The starting design is an 87-residue minibinder that lays its second and third helices against a helical surface of a DUF3847 domain-containing protein from Anaerotruncus. All structures and binding effects here are computed, and none is measured in a laboratory.

Target sequence: MPLNDLIASYQQTITALQKRREELRRRTRLVRGKAYLDLLRRIDTLAAEERDTLEALRLLSRCKRWN

Starting design: MEVEFSEDVQKKLKELEEELVSLREAAAKGNPTDVTMAAKAIIDIFEELAEELSKDVKYYFLMQFVEGFEIWLRKRQKRRREEEEEE

Predicted starting complex, target first:
Amino acid sequence: MPLNDLIASYQQTITALQKRREELRRRTRLVRGKAYLDLLRRIDTLAAEERDTLEALRLLSRCKRWN
Amino acid sequence: MEVEFSEDVQKKLKELEEELVSLREAAAKGNPTDVTMAAKAIIDIFEELAEELSKDVKYYFLMQFVEGFEIWLRKRQKRRREEEEEE
């Protein structure tokens, strides 16, 4: 069923976003000034993307009952 | 020759088709608010029609819904890779 594969892909995306946010968070300790602020913006963007991806996963999971 | 749907079911099917178009368009544009709005409307219509439609018709619409989310996932993955790997 392609729905289950897509759900797994969304779960993997959430995991990848969390790992990338943590990687960027570690980098914030190595930079200052503009580079630091740019990292903070990227971390915030990834947080928003994670929120959107979690909502998508919730909606896709509701469709499993159609089977 | 023709499957007879009630007028109420016919109206809901038209709405479902329109929302599926909206989902694909929003997914291609990468607009998360529009994607989730269309998806919520589609799920509500699916649930209203669950006992009115054959298994084959439900599968047809489910596959279009899944396709919309695949488009959106691929667009976001591509965009993120491009932004991070051009540094």
């Amino acid at each position: 069923m392609p729905l289950n594969d897509l759900i797994a892909s969304y779960q993997q995306t959430i995991t990848a976003l969390q790992k990338r946010r943590e990687e960027l968070r570690r980098r914030t300790r190595l930079v200052r000034g503009k580079a630091y602020l740019d990292l903070l913006r990227r971390i915030d963007t990834l947080a928003a993307e994670e929120r959107d991806t979690l909502e998508a996963l919730r909606l896709l999971s509701r469709c499993k009952r159609w089977n | 020759m023709e499957v007879e749907f009630s007028e109420d079911v016919q109206k809901k099917l038209k709405e479902l088709e329109e929302e599926l178009v909206s989902l694909r368009e929003a997914a291609a544009k990468g607009n998360p608010t529009d994607v989730t709005m269309a998806a919520k409307a589609i799920i509500d219509i699916f649930e209203e029609l669950a006992e009115e439609l054959s298994k084959d018709v439900k599968y047809y619409f489910l596959m279009q819904f899944v396709e919309g989310f695949e488009i959106w996932l691929r667009k976001r993955q591509k965009r993120r890779r491009e932004e991070e790997e051009e540094e």

Binder helix 2 covers target Leu59, Cys63 and Trp66. Helix 3 runs past target Leu6, Tyr10 and Ala56 toward a charged patch around target Arg42 and Glu49. Mutations always refer to the binder.

Round 1 tests p.Leu62Glu in helix 3, where the leucine rests against target Cys63. Predicted binding is greatly reduced. No reliable pose emerges, probably because a carboxylate is costly to bury at a nonpolar contact.

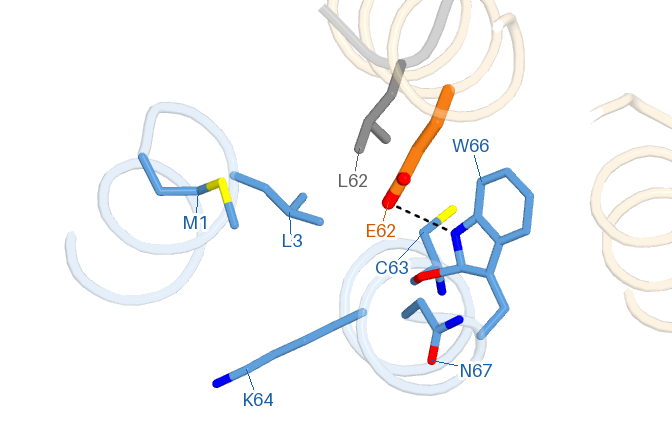
Close-up of p.Leu62Glu, with the old side chain gray, the new one orange, and target residues including Cys63 and Trp66 blue. Only one of the repeated predictions is pictured each time, with dashes for its possible hydrogen bonds; only those that persist from model to model count as bonds in the text.

Round 2 makes p.Thr36Ser in helix 2, where the threonine only grazes target Glu55 and Leu59. The variant ranks far lower and cannot be placed with confidence. Such light contacts do not explain why one methyl group matters so much.

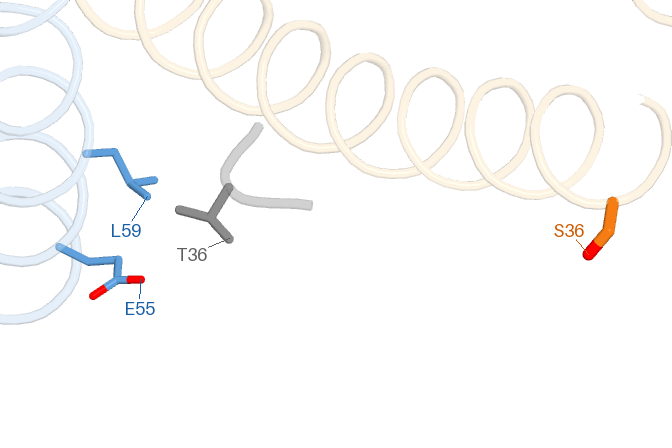
p.Thr36Ser, laid onto the earlier pose, beside target Glu55 and Leu59.

In round 3, p.Leu73Phe replaces a helix 3 leucine lying against target Tyr10 and Thr13. This design is predicted to bind worse. The ring meets target Leu6, Ser9 and Tyr10 but misses Thr13, and binder Val66 loses target Leu6, suggesting that the added bulk displaces a neighbor.

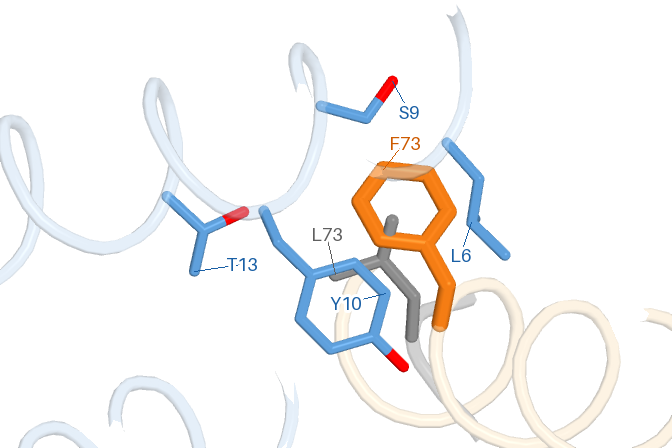
p.Leu73Phe among target Leu6, Ser9, Tyr10 and Thr13.

Round 4 introduces p.Trp72Tyr in helix 3, where the indole covers target Asp52 and Ala56. Predicted binding is greatly improved, and this becomes the running best. Tyrosine keeps only the Ala56 contact, while binder Arg76 gains a salt bridge to target Asp52. The smaller ring may make room for that pairing, although helix 2 contacts also rearrange.

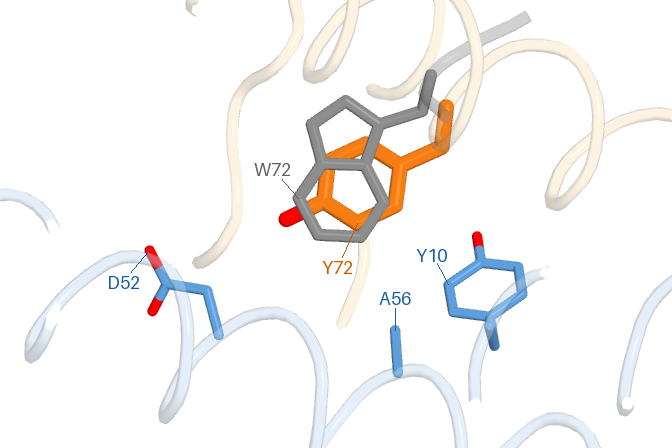
p.Trp72Tyr with target Tyr10, Asp52 and Ala56.

Round 5 combines p.Phe69Leu/p.Leu73Ala/p.Glu87Val. In helix 3, Phe69 nestles among target Tyr10, Ala56, Leu59 and Leu60, and Leu73 touches target Ser9 and Tyr10. The terminal Glu87 pairs with target Arg42. The combination ranks far lower, with no dependable pose. Thinner packing and the missing charge could both contribute.

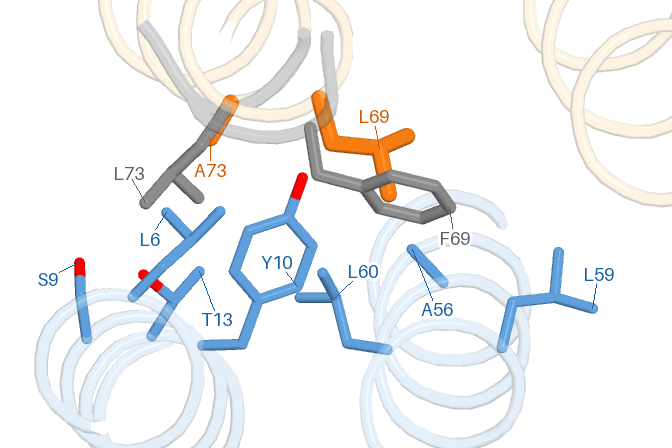
p.Phe69Leu/p.Leu73Ala near target Tyr10, Ala56 and Leu60.

Round 6 applies p.Ile43Val/p.Phe46Val/p.Arg80His. In helix 2, Ile43 contacts target Leu59 and Arg62, and Phe46 meets target Trp66. In helix 3, Arg80 touches target Leu17 and pairs with Glu49. The result is predicted to bind much worse, and its placement is uncertain. All three side chains shorten and may fall short of their partners, but their effects cannot be separated.

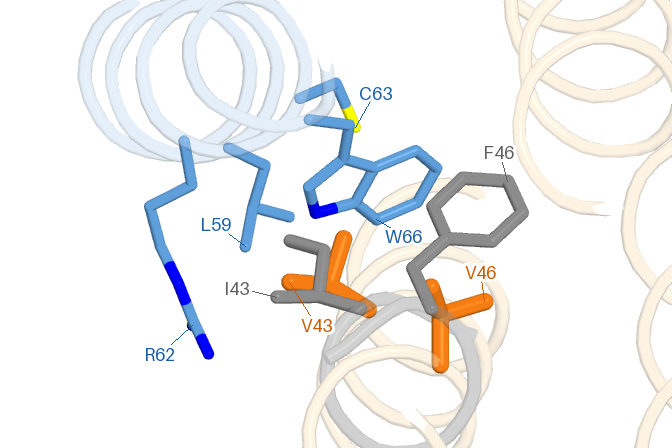
p.Ile43Val/p.Phe46Val facing target Leu59, Arg62, Cys63 and Trp66.

Round 7 tries p.Phe69Trp. Besides packing among target Tyr10, Ala56, Leu59 and Leu60, this residue hydrogen-bonds to Tyr10 through its backbone. The mutation is predicted to destabilize the complex severely. The binder shifts, leaving the indole against target Glu55 and Ala56 and breaking that hydrogen bond. Tryptophan seems too large for the original site.

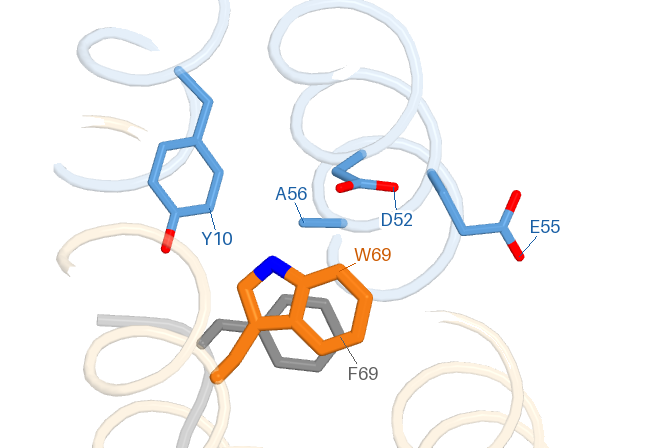
p.Phe69Trp, with the old binder laid onto the new pose, near target Tyr10, Glu55 and Ala56.

In round 8, p.Lys58Val changes a helix 3 lysine that just brushes target Trp66. The variant ranks higher and becomes the running best, carrying Tyr72 with it. Both Val58 and binder Ala50 now lie against target Trp66, whose indole plausibly prefers a compact nonpolar neighbor to a flexible, charged one.

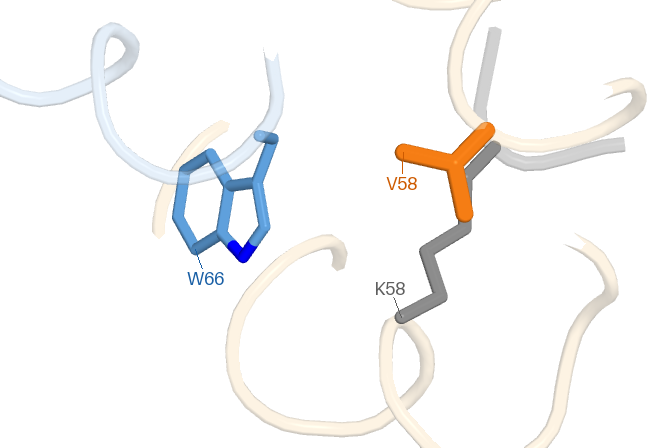
p.Lys58Val beside target Trp66.

Round 9 makes p.Arg76Glu in helix 3, where the arginine forms salt bridges with target Glu49 and Asp52. Predicted binding is sharply reduced. No convincing pose remains, most likely because the new carboxylate repels both acids.

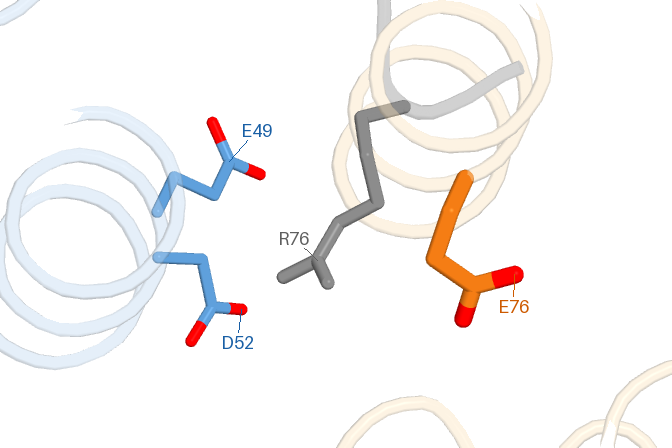
p.Arg76Glu opposite target Glu49 and Asp52.

Round 10 tests p.Lys40Glu/p.Ile43Ser/p.Leu73Tyr. Lys40, in helix 2, leans on target Leu59; Ile43 spans target Leu59, Arg62 and Trp66; and Leu73 meets target Ser9, Tyr10 and Thr13. The design ranks far lower. Glu40 pairs with target Arg58 and Arg62 but sits near the like-charged Glu55, and Ser43 retains only target Arg62. Tyr73 hydrogen-bonds to target Thr13 and the Ser9 backbone, while binder Phe69 loses its packing against target Tyr10. The new polar contacts apparently cannot repay the lost nonpolar ones.

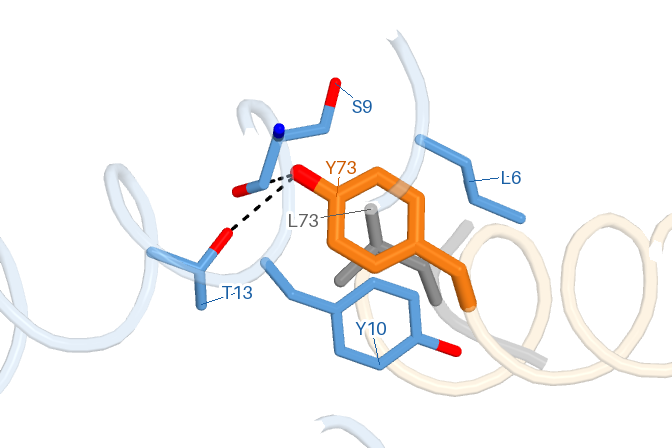
p.Leu73Tyr among target Leu6, Ser9, Tyr10 and Thr13.

Round 11 introduces p.Glu70Pro at a position touching target Met1 and Leu6. It is predicted to bind much worse and yields no trustworthy pose. Proline lacks a backbone amide hydrogen and probably distorts helix 3.

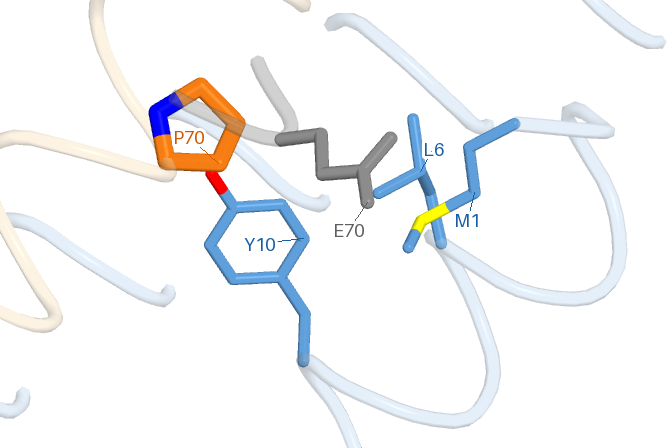
p.Glu70Pro near target Met1, Leu6 and Tyr10.

In round 12, p.Ala39Gly removes a helix 2 methyl group resting on target Leu59. Predicted binding is essentially unchanged, and the running best keeps alanine. Glycine scarcely reaches that leucine, so this small contact appears dispensable.

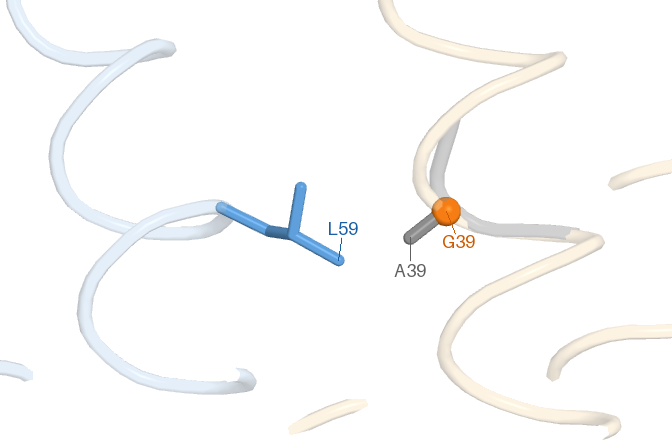
p.Ala39Gly beside target Leu59.

Round 13 tries p.Ile43Ala, at the side chain spanning target Leu59, Arg62 and Trp66. The mutation is predicted to destabilize the complex greatly. In a shifted pose, alanine only skims target Glu55 and Arg62, and binder Thr36 and Ala39 lose target Leu59. Isoleucine's bulk likely holds helix 2 in register.

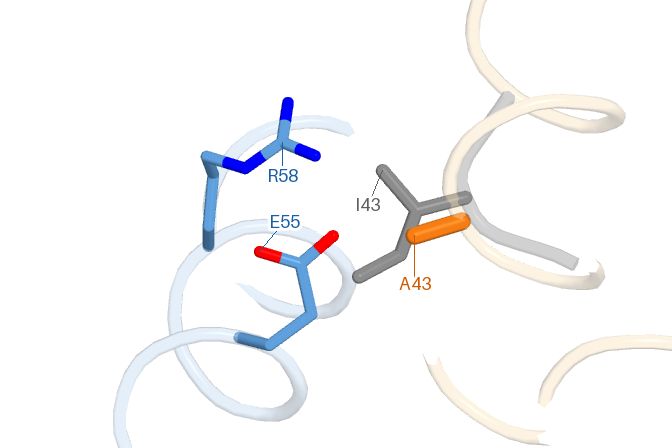
p.Ile43Ala, with the old binder laid onto the new pose, near target Glu55 and Arg58.

Round 14 combines p.Lys40Ser/p.Arg80Trp/p.Glu87Gln. Lys40 contacts target Leu59, Arg80 touches target Leu17 and pairs with Glu49, and Glu87 pairs with target Arg42. The design is predicted to bind better, and all three mutations join the running best. Ser40 hardly reaches target Leu59, Trp80 spreads over target Ala16, Leu17, Leu46 and Glu49, and Gln87 rests on target Arg42, which now forms a salt bridge with binder Glu84. The indole's broad nonpolar surface may outweigh the lost charge pairs, though no mutation is tested alone.

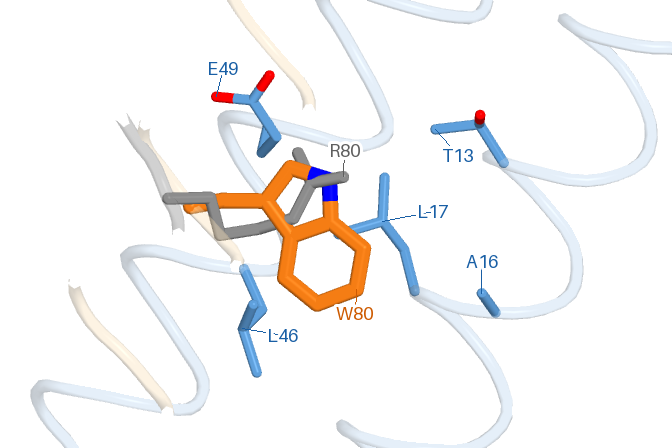
p.Arg80Trp with target Ala16, Leu17, Leu46 and Glu49.

Round 15 makes p.Phe69Met, replacing the ring seated among target Tyr10, Ala56, Leu59 and Leu60. The variant ranks about level with the running best, so phenylalanine stays. Methionine still contacts target Ala56 and Leu60 and keeps the backbone hydrogen bond to Tyr10. Given the tryptophan result, fit seems to matter more here than aromaticity.

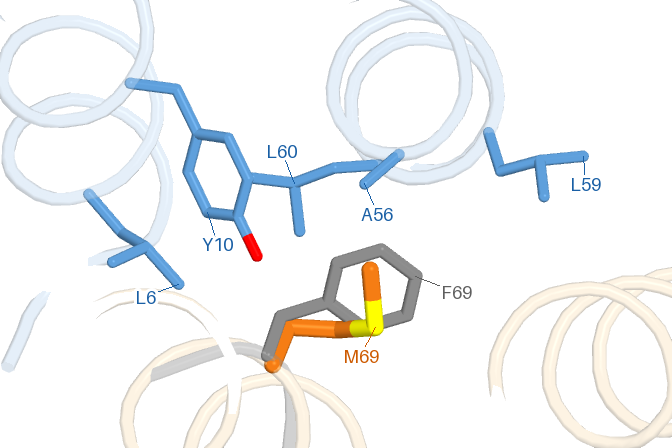
p.Phe69Met among target Tyr10, Ala56, Leu59 and Leu60.

Round 16 tests p.Thr36Tyr, where the threonine now sits against target Leu59. Predicted binding is greatly reduced, without a credible pose. The ring may crowd the interface. Since serine also fares badly, the position may need threonine's particular branched shape.

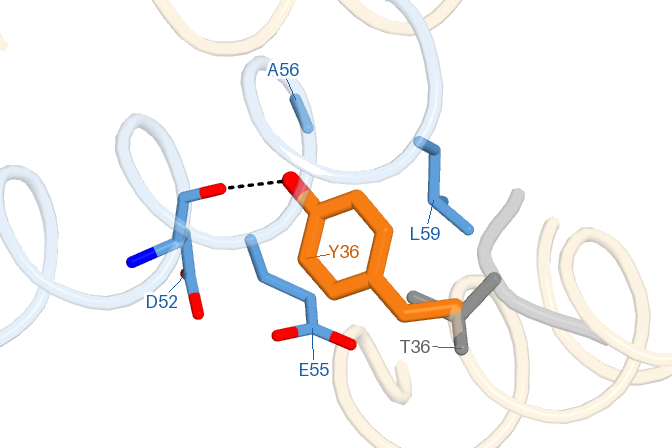
p.Thr36Tyr near target Asp52, Glu55, Ala56 and Leu59.

Round 17 applies p.Ile43Leu/p.Phe65Ala/p.Leu73Ser. Ile43 touches target Leu59, Arg62 and Trp66; Phe65, in helix 3, covers target Leu60 and Cys63; and Leu73 meets target Ser9, Tyr10 and Thr13. The combination ranks far lower and has no well-defined placement. Stripping nonpolar surface from helix 3 while reshaping a helix 2 contact is a plausible cause, with each mutation's share unknown.

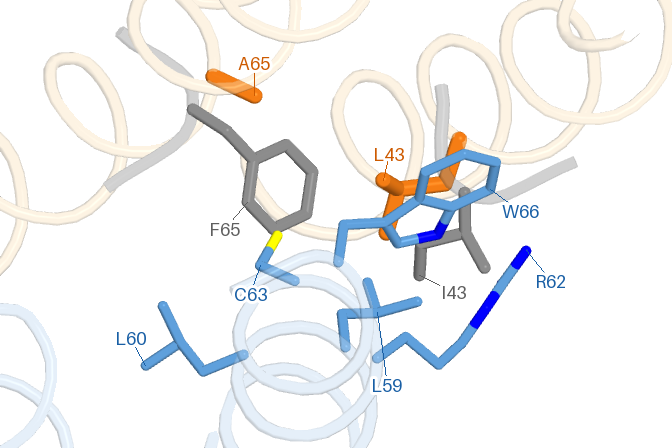
p.Ile43Leu/p.Phe65Ala facing target Leu59, Leu60, Cys63 and Trp66.

The best design overall comes from round 14 and carries p.Lys40Ser/p.Lys58Val/p.Trp72Tyr/p.Arg80Trp/p.Glu87Gln. It ranks far higher than the start, and its interface is predicted with confidence.

Final design: MEVEFSEDVQKKLKELEEELVSLREAAAKGNPTDVTMAASAIIDIFEELAEELSKDVVYYFLMQFVEGFEIYLRKRQKRWREEEEEQ

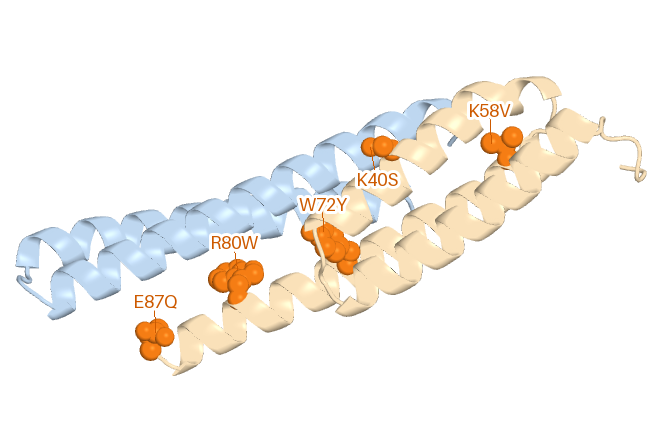
The final complex, with the target pale blue, the binder pale orange, and side chains that differ from the start as orange spheres.

The predictions favor a binder with closely fitted nonpolar side chains along both helices: Thr36 and Ile43 against target Leu59, phenylalanine or methionine at position 69 against target Ala56 and Leu60, and Leu73 beside target Tyr10. Around target Trp66, they favor aliphatic residues such as binder Val58 and Leu62. Target Glu49 and Asp52 call for a positive partner at binder position 76, with tyrosine preferred to tryptophan at nearby position 72. Binder Trp80 over target Leu17 and Leu46 is favored too, at least in company with binder Ser40 and Gln87. In the binder, the predictions argue against acids at positions 62 and 76, proline at 70, bulkier rings at 69 and 73, shrinking Ile43, and exchanging Thr36 for serine or tyrosine.